Engineer: The target is Bud site selection protein 6 from Mycena.

Target sequence: MVSGEHPRPRQFHRPCFLSTMSSKQPRPGDVPTAVRNLLESTKQLPDALRRWGYGEASESDVSDVYVAVGTDFNTMVQAFAVHRIDLSDLHSVPNDLRAVLEQCLAEDPTPQVLASFMPDLRAVLVRLLRGLQARQDAWQRAKAAMGSGGSPGGHDYR

Starting binder: MSIFRFILEEFFFELFYDRMAFLAEKLFAADSNGNSKKSRELFEKFEKEFYKEYEKFLEKYEKEQ

Predicted structure:
Amino acid sequence: MVSGEHPRPRQFHRPCFLSTMSSKQPRPGDVPTAVRNLLESTKQLPDALRRWGYGEASESDVSDVYVAVGTDFNTMVQAFAVHRIDLSDLHSVPNDLRAVLEQCLAEDPTPQVLASFMPDLRAVLVRLLRGLQARQDAWQRAKAAMGSGGSPGGHDYR
Amino acid sequence: MSIFRFILEEFFFELFYDRMAFLAEKLFAADSNGNSKKSRELFEKFEKEFYKEYEKFLEKYEKEQ
Repeated sequence: MVSGEHPRPRQFHRPCFLSTMSSKQPRPGDVPTAVRNLLESTKQLPDALRRWGYGEASESDVSDVYVAVGTDFNTMVQAFAVHRIDLSDLHSVPNDLRAVLEQCLAEDPTPQVLASFMPDLRAVLVRLLRGLQARQDAWQRAKAAMGSGGSPGGHDYR
Repeated sequence: MSIFRFILEEFFFELFYDRMAFLAEKLFAADSNGNSKKSRELFEKFEKEFYKEYEKFLEKYEKEQ
């Protein structure tokens, strides 16, 4: 039955989307932008789930936000990887988010169901924040290597 | 399992996450190396204290039901 995965309806909108196409994608190694984008998309996720539980949003509204989070997470991992900063202890975050959301969305949308799953969702998001905090020192070292005129071996080009 | 309690919990978490996300963004800003230490200390302190205040608020609210 469900072989058509997500045929999206055609969006007939004004051309304001012209400016959205040229931005948002961080350049390789752009950790500041990648982190900002992820934090913004993850902030939307509890709100989307709450709206679902009160009948104000659909499962696909929640799924769309989750997809944005997953995209932003992968982009962030790639940005950190340019600087050789490993995030492997956070690798489970997208899967843990998905597991919570799938279990929650399998139930009826009620405030009681929300109350039973939202703490689990929040715990994953807090773990993400803690994992980013744990990379502060590595990021500061990477910035210092770029901004101080480079390696002690003689990059004076900057 | 109060709906109002859940709404309060959601409201507090939104404030918490928004503040913590702002601090995390500053940690990774291209230009804020010196502020990173202060932001890290604030991040850890705020997280610990915020959850304690949230739990106290929640207990007080439930008692006043």

Analyst: All structures and outcomes here are computed predictions, untested by experiment.

Engineer: Binder Ile3 grazes target Tyr54 and Pro111, while binder Phe28 nestles among target Val31, Val35, Phe80, Leu132, Arg135 and Trp139. How should I3E/F28Y affect complex formation?

Analyst: It is predicted to be disfavoured, so the starting design remains the incumbent. No reliable pose emerges. That largely greasy pocket may tolerate a hydroxyl poorly, but either mutation could be responsible.

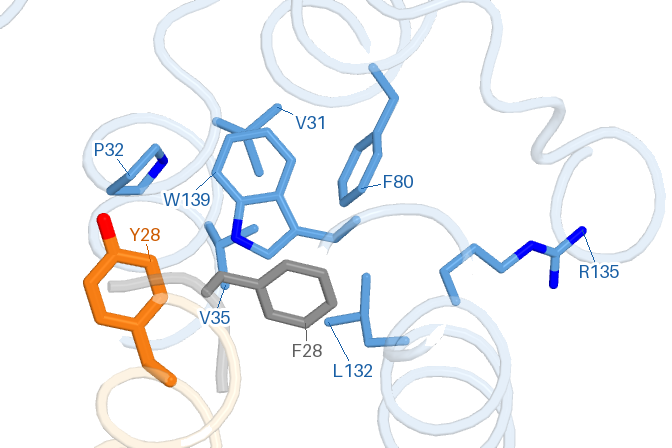
F28Y overlaid on the earlier pose near target Val31, Phe80 and Trp139, with the old side chain gray, the new orange and target residues blue. Each close-up shows one of several predicted models, with close polar atoms joined by dashes; only those that persist from model to model count as bonds in the text.

Engineer: Binder Met1 brushes target Gln112. Would M1E be preferred over the incumbent?

Analyst: No, neither is predicted to bind better, and the incumbent stays. The glutamate finds no lasting partner, though binder Ser39 gains a hydrogen bond to target Gln136.

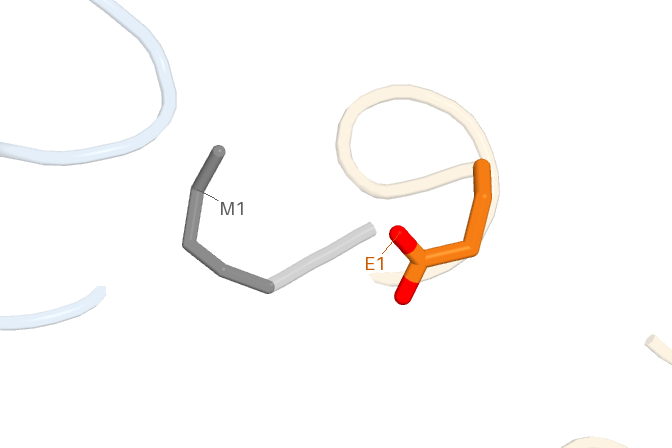
M1E, with the old binder overlaid on the new pose and no target residue close enough to draw.

Engineer: On the binder's second helix, Ser36 rests against target Gln136 and Gln140, and Glu47 forms a salt bridge with target Arg130. Tighter or looser after S36Q/E47D?

Analyst: Neither, really, in the prediction, so both are dropped. The glutamine hydrogen-bonds to target Gln140, and the shorter aspartate keeps the bridge, probably an even trade.

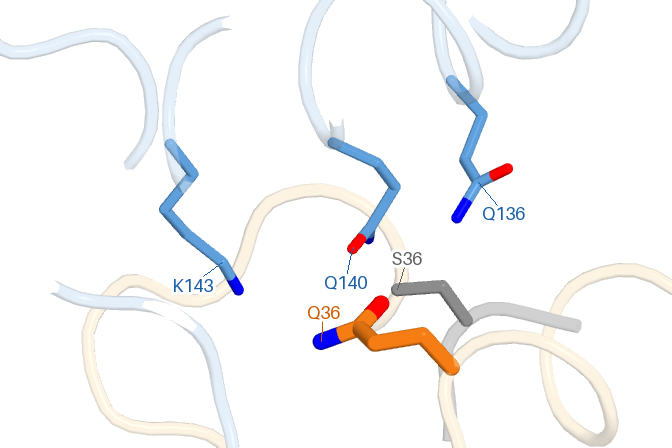
S36Q beside target Gln136, Gln140 and Lys143.

Engineer: I'm considering ordering Y17W/L27F/S32A. Binder Tyr17 hydrogen-bonds to target Thr42 and touches Lys43, Leu125 and Leu129. Binder Leu27 meets target Gln133, Gln136 and Gln140, and binder Ser32 skims target Lys143. Better or worse?

Analyst: Predicted binding is about the same, so nothing carries forward. Tryptophan keeps the packing and hydrogen-bonds to the backbone of target Leu39 instead, while phenylalanine loses target Gln133. The extra bulk seems to buy little.

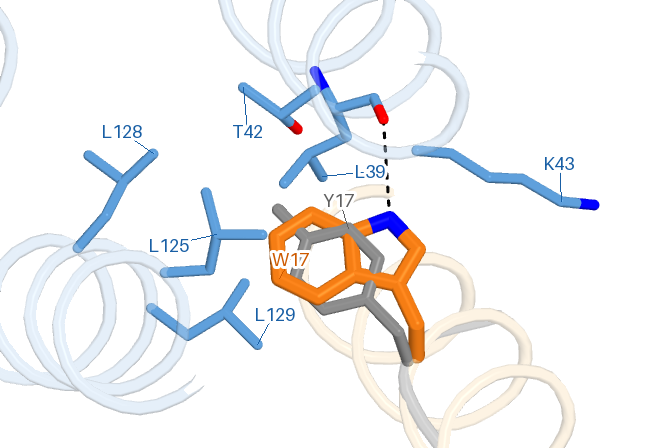
Y17W among target Leu39, Thr42, Lys43, Leu125 and Leu129.

Engineer: Binder Glu9 just reaches target Arg122, and binder Ser36 lies against target Gln136 and Gln140. What does E9D/S36D do to complex formation?

Analyst: It is predicted to leave it unaffected, and the incumbent stands. Binder Asp36 touches only target Gln140, which loses its hydrogen bond to the binder's Leu27 backbone. These polar contacts appear dispensable.

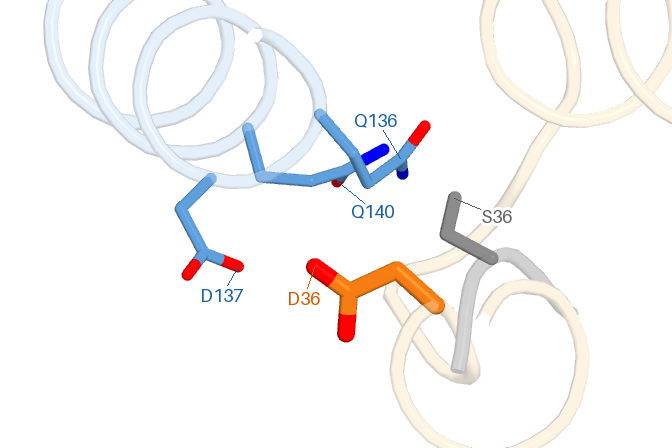
S36D beside target Gln136, Asp137 and Gln140.

Engineer: Ala24, on the binder's first helix, hardly reaches target Leu39 and Leu129. Would A24L be preferred?

Analyst: Yes, it is predicted to bind better and becomes the incumbent. Leucine packs against target Leu39, Leu129, Leu132 and Gln133, probably filling a hydrophobic gap that alanine leaves open.

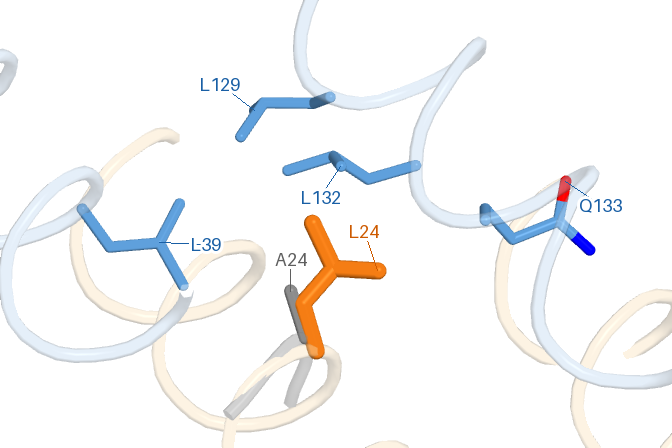
A24L among target Leu39, Leu129, Leu132 and Gln133.

Engineer: Next door, binder Glu25 leans on target Arg36. Tighter or looser after E25I?

Analyst: Tighter, as modelled, and it is kept. Isoleucine holds target Arg36 and adds Leu39, plausibly extending the nonpolar patch around binder Leu24. That seems to outweigh the loss of binder backbone hydrogen bonds to target Lys143.

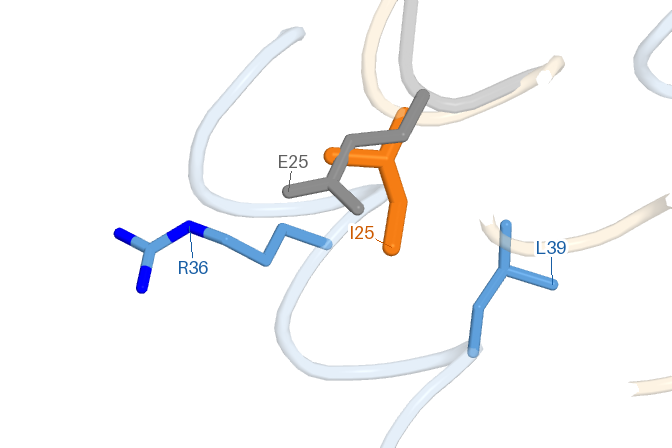
E25I beside target Arg36 and Leu39.

Engineer: Binder Leu24 sits among the target's leucines, binder Phe28 fills its pocket, and binder Phe43 covers target Leu129 and Gln133. If I order L24K/F28M/F43Y, should I expect better or worse binding?

Analyst: Far worse; predicted binding drops sharply, and the incumbent stays. There is no dependable pose to inspect. Burying lysine's charge among leucines is a likely cost, though the other mutations may contribute.

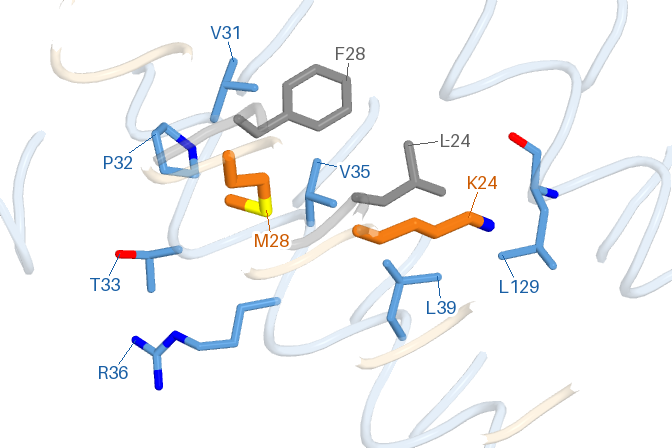
F28M and L24K overlaid on the earlier pose near target Val31, Val35, Leu39 and Leu129.

Engineer: Binder Glu44 has no stable target contact. What is the prediction for E44H?

Analyst: Complex formation should be unaffected, so it is not adopted. Histidine finds no steady partner either, which may be why.

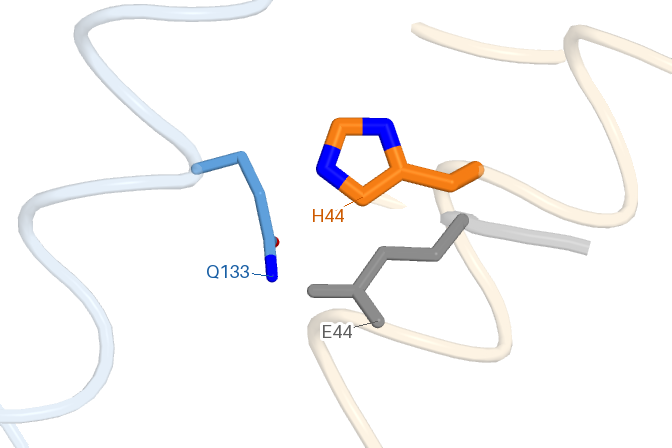
E44H near target Gln133.

Engineer: Binder Phe6 lies on target Leu114, Ala115 and Met118. Binder Glu10 touches target Met118 and pairs with Arg122, while Asp31 in the binder's loop grazes target Gln140 and Lys143. Would F6I/E10I/D31G be preferred?

Analyst: Yes, it is expected to bind better, and all three carry forward. Binder Ile6 meets target Pro111 and Ala115, binder Ile10 meets target Arg50, Leu114 and Met118, and the glycine stays peripheral. Nonpolar packing may suit this patch better than a salt bridge, but no mutation is tested alone.

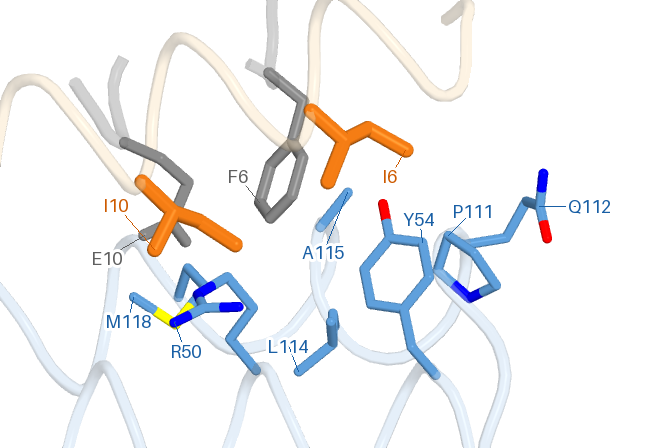
F6I and E10I near target Arg50, Pro111, Leu114, Ala115 and Met118.

Engineer: Binder Phe11 lacks a steady partner, while binder Tyr17 still hydrogen-bonds to target Thr42 and contacts Lys43, Leu125 and Leu129. Tighter or looser after F11L/Y17I?

Analyst: Tighter, by prediction, making this the incumbent. Binder Ile17 packs against target Pro46 and Leu125, and binder Leu11 brushes target Arg50. Binder Ile6, Ile10 and Phe13 also gain contacts, so the smaller pair may let the helix settle more snugly, even without the hydrogen bond.

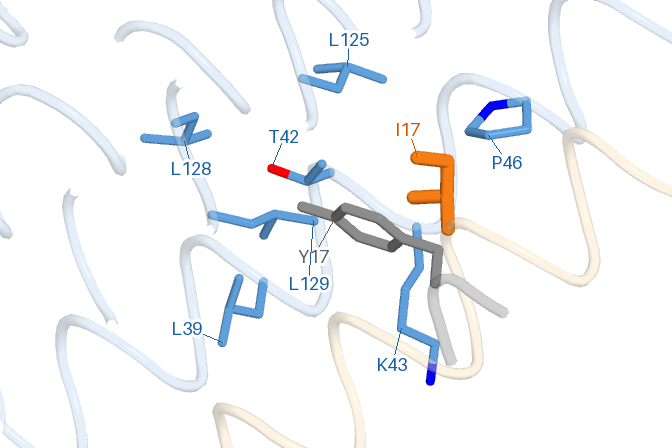
Y17I among target Thr42, Lys43, Pro46, Leu125 and Leu129.

Engineer: I'm weighing an order for S39L/E47R. Binder Ser39 has no lasting contact, and binder Glu47 bridges to target Arg130. Better or worse?

Analyst: Better; predicted binding improves, and both are kept. The new leucine has no steady partner, and binder Arg47 lies against target Arg130 despite their like charges. Binder Arg40 trades packing against target Gln133 for a hydrogen bond to Gln136. These contacts don't readily explain the gain.

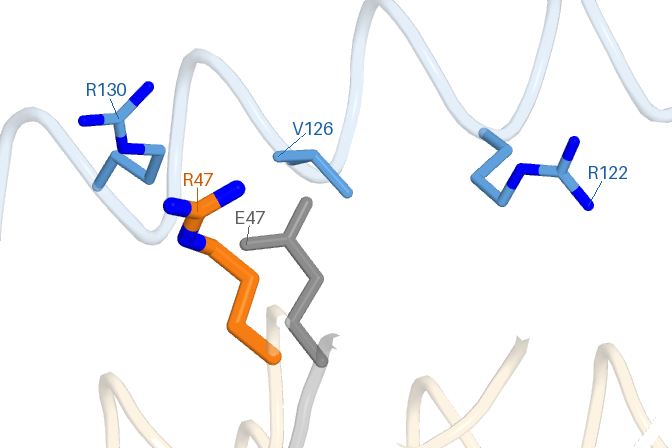
E47R near target Arg122, Val126 and Arg130.

Engineer: Binder Asp18 forms a salt bridge with target Lys43. How should D18E affect complex formation?

Analyst: No real change is predicted, so aspartate stays. Glutamate only grazes the lysine, suggesting that this bridge contributes little.

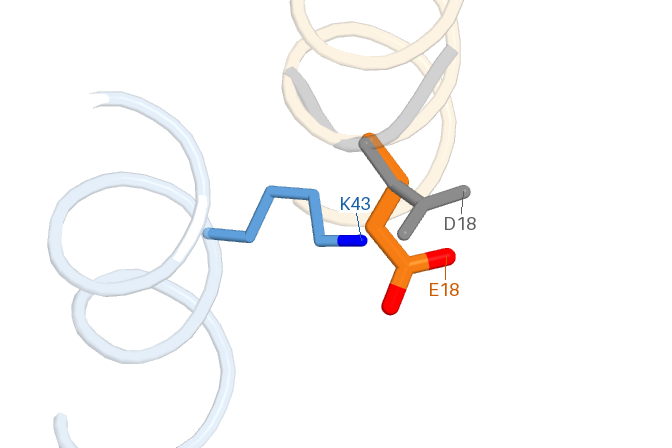
D18E beside target Lys43.

Engineer: Binder Glu9 skims target Met118, and binder Ala29 has no regular partner. Would E9L/A29E be preferred?

Analyst: No, the incumbent is predicted to bind far better. The leucine still only skims Met118, while binder Glu29 and Glu44 gain salt bridges to target Arg36 and Arg130, respectively. The contacts leave the drop unexplained.

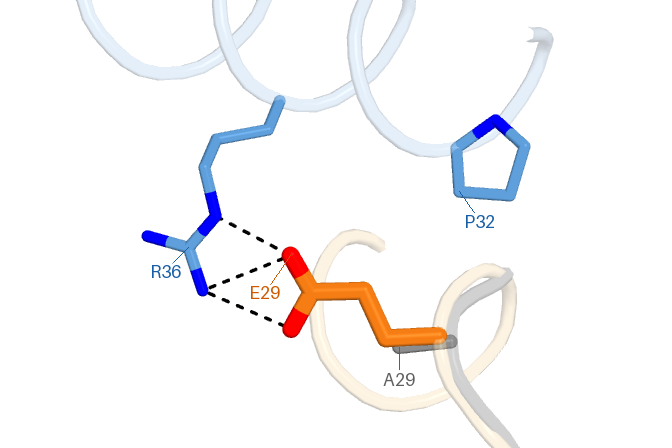
A29E near target Pro32 and Arg36.

Engineer: Binder Lys60, late in the second helix, makes no persistent target contact. Tighter or looser after K60Q?

Analyst: Neither, as computed, and lysine stays. Glutamine is no more engaged, presumably because the position lies away from the interface.

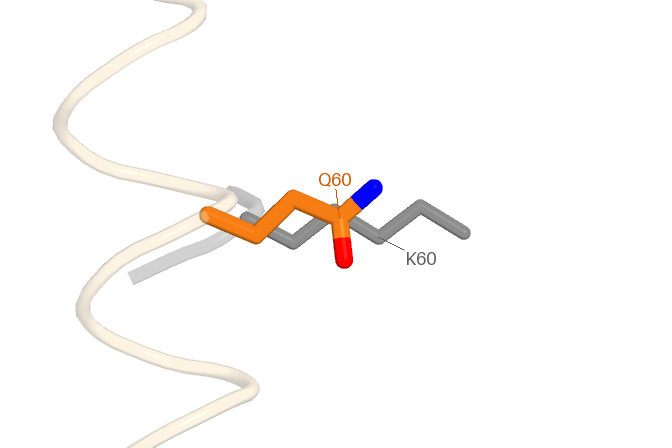
K60Q, with no target residue near enough to draw.

Engineer: Binder Ile10 touches target Arg50, Pro111, Leu114 and Met118. Before I order I10A, does it bind better or worse?

Analyst: Worse; predicted binding drops, so isoleucine stays. Alanine keeps target Arg50 and Met118 but loses Pro111 and Leu114, suggesting that this position needs nonpolar reach.

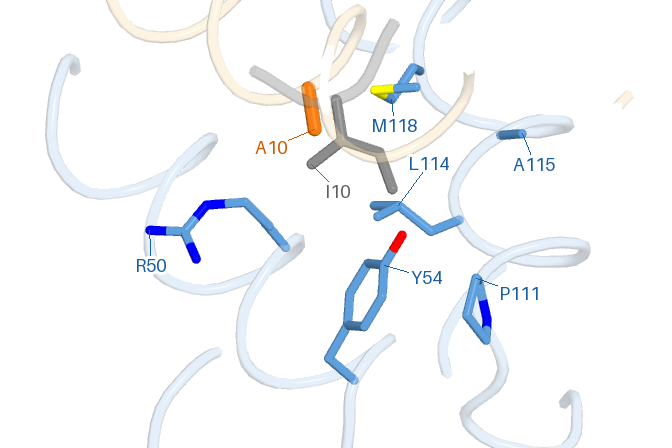
I10A near target Arg50, Pro111, Leu114 and Met118.

Engineer: Binder Met20 rests on target Leu129, binder Lys38 has no steady partner, and binder Tyr51 packs against and hydrogen-bonds to target Arg122. What is predicted for M20I/K38E/Y51N?

Analyst: Complex formation is predicted to be strongly disfavoured, and the incumbent holds. Isoleucine still meets Leu129, but asparagine loses Arg122, and binder Phe16, Phe43 and Arg47 each shed packing. Removing the tyrosine is a plausible cause, though it is not isolated.

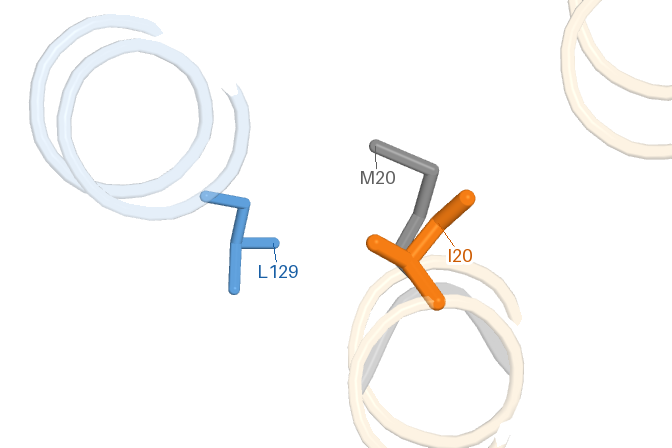
M20I beside target Leu129.

Engineer: Binder Leu24 contacts target Leu39, Leu129 and Gln133. Would L24F be preferred?

Analyst: No, the incumbent is expected to bind far better, and the variant yields no trustworthy pose. Since leucine beats both alanine and phenylalanine, the space probably rewards filling but cannot accept a rigid ring.

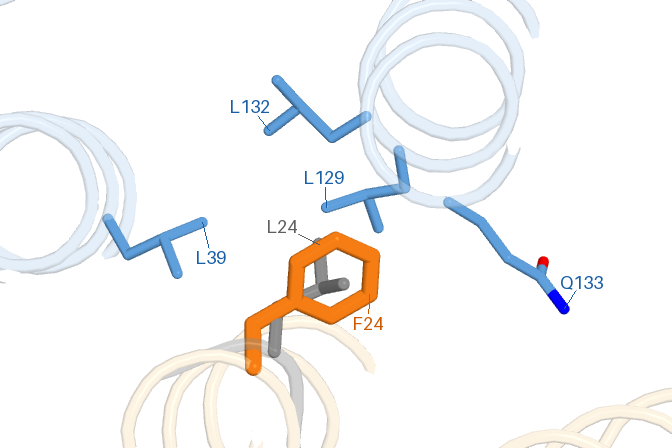
L24F among target Leu39, Leu129, Leu132 and Gln133.

Engineer: Binder Arg40 hydrogen-bonds to target Gln136 and bridges to Asp137, while binder Ala29 and Lys60 lack stable contacts. Tighter or looser after A29E/R40N/K60Q?

Analyst: Neither, in the prediction, so the incumbent remains. Binder Asn40 hydrogen-bonds to target Gln133, and binder Glu29 again pairs with target Arg36. Tolerance of A29E here casts suspicion on E9L in the earlier drop, without proving it.

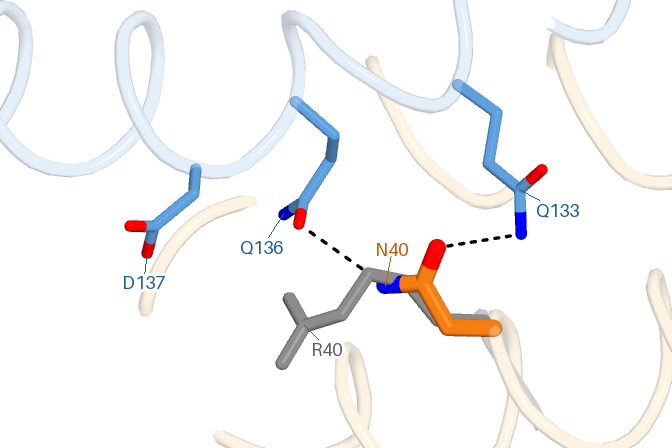
R40N near target Gln133, Gln136 and Asp137.

Engineer: Which design is best overall?

Analyst: The one carrying F6I/E10I/F11L/Y17I/A24L/E25I/D31G/S39L/E47R. It is predicted to bind far better than the start, with a confidently modelled interface.

Final binder: MSIFRIILEILFFELFIDRMAFLLIKLFAAGSNGNSKKLRELFEKFRKEFYKEYEKFLEKYEKEQ

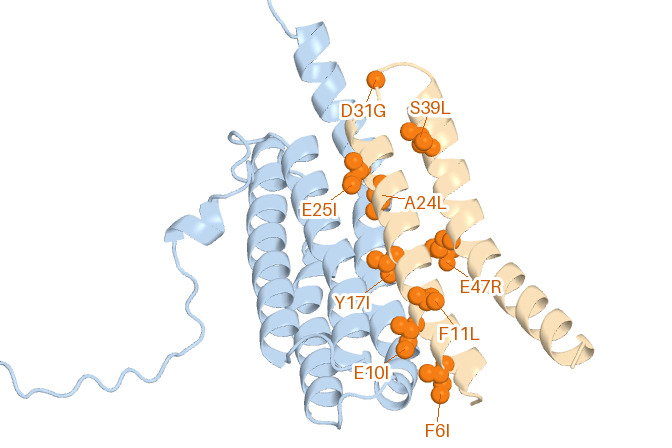
The final complex, with the target pale blue, the binder pale orange and side chains that differ from the start as orange spheres.

Engineer: What does this target want from a binder?

Analyst: The predictions favour a long hydrophobic face on the binder's first helix, built largely from medium-sized aliphatic side chains. Isoleucines at 6 and 10 cover the target patch from Pro111 to Met118, and another at 17 meets target Pro46 and Leu125. Leucine at 24 and isoleucine at 25 gather around target Leu39. Single mutations support the choices at 10, 24 and 25; those at 6 and 17 rest on combined changes.

The favoured design also keeps its aromatics: binder Phe28 in the pocket around target Phe80 and Trp139, binder Phe13, Phe16 and Tyr51 around target Arg122, and binder Phe43 on target Leu129. Polar contacts from binder positions 18, 36 and 40 look negotiable, and extra salt bridges guarantee nothing.

The predictions argue against alanine at binder position 10 or phenylalanine at 24. Less certainly, because these mutations come in combinations, they discourage a charge at 24, leucine at 9, and replacing binder Phe28 or Tyr51.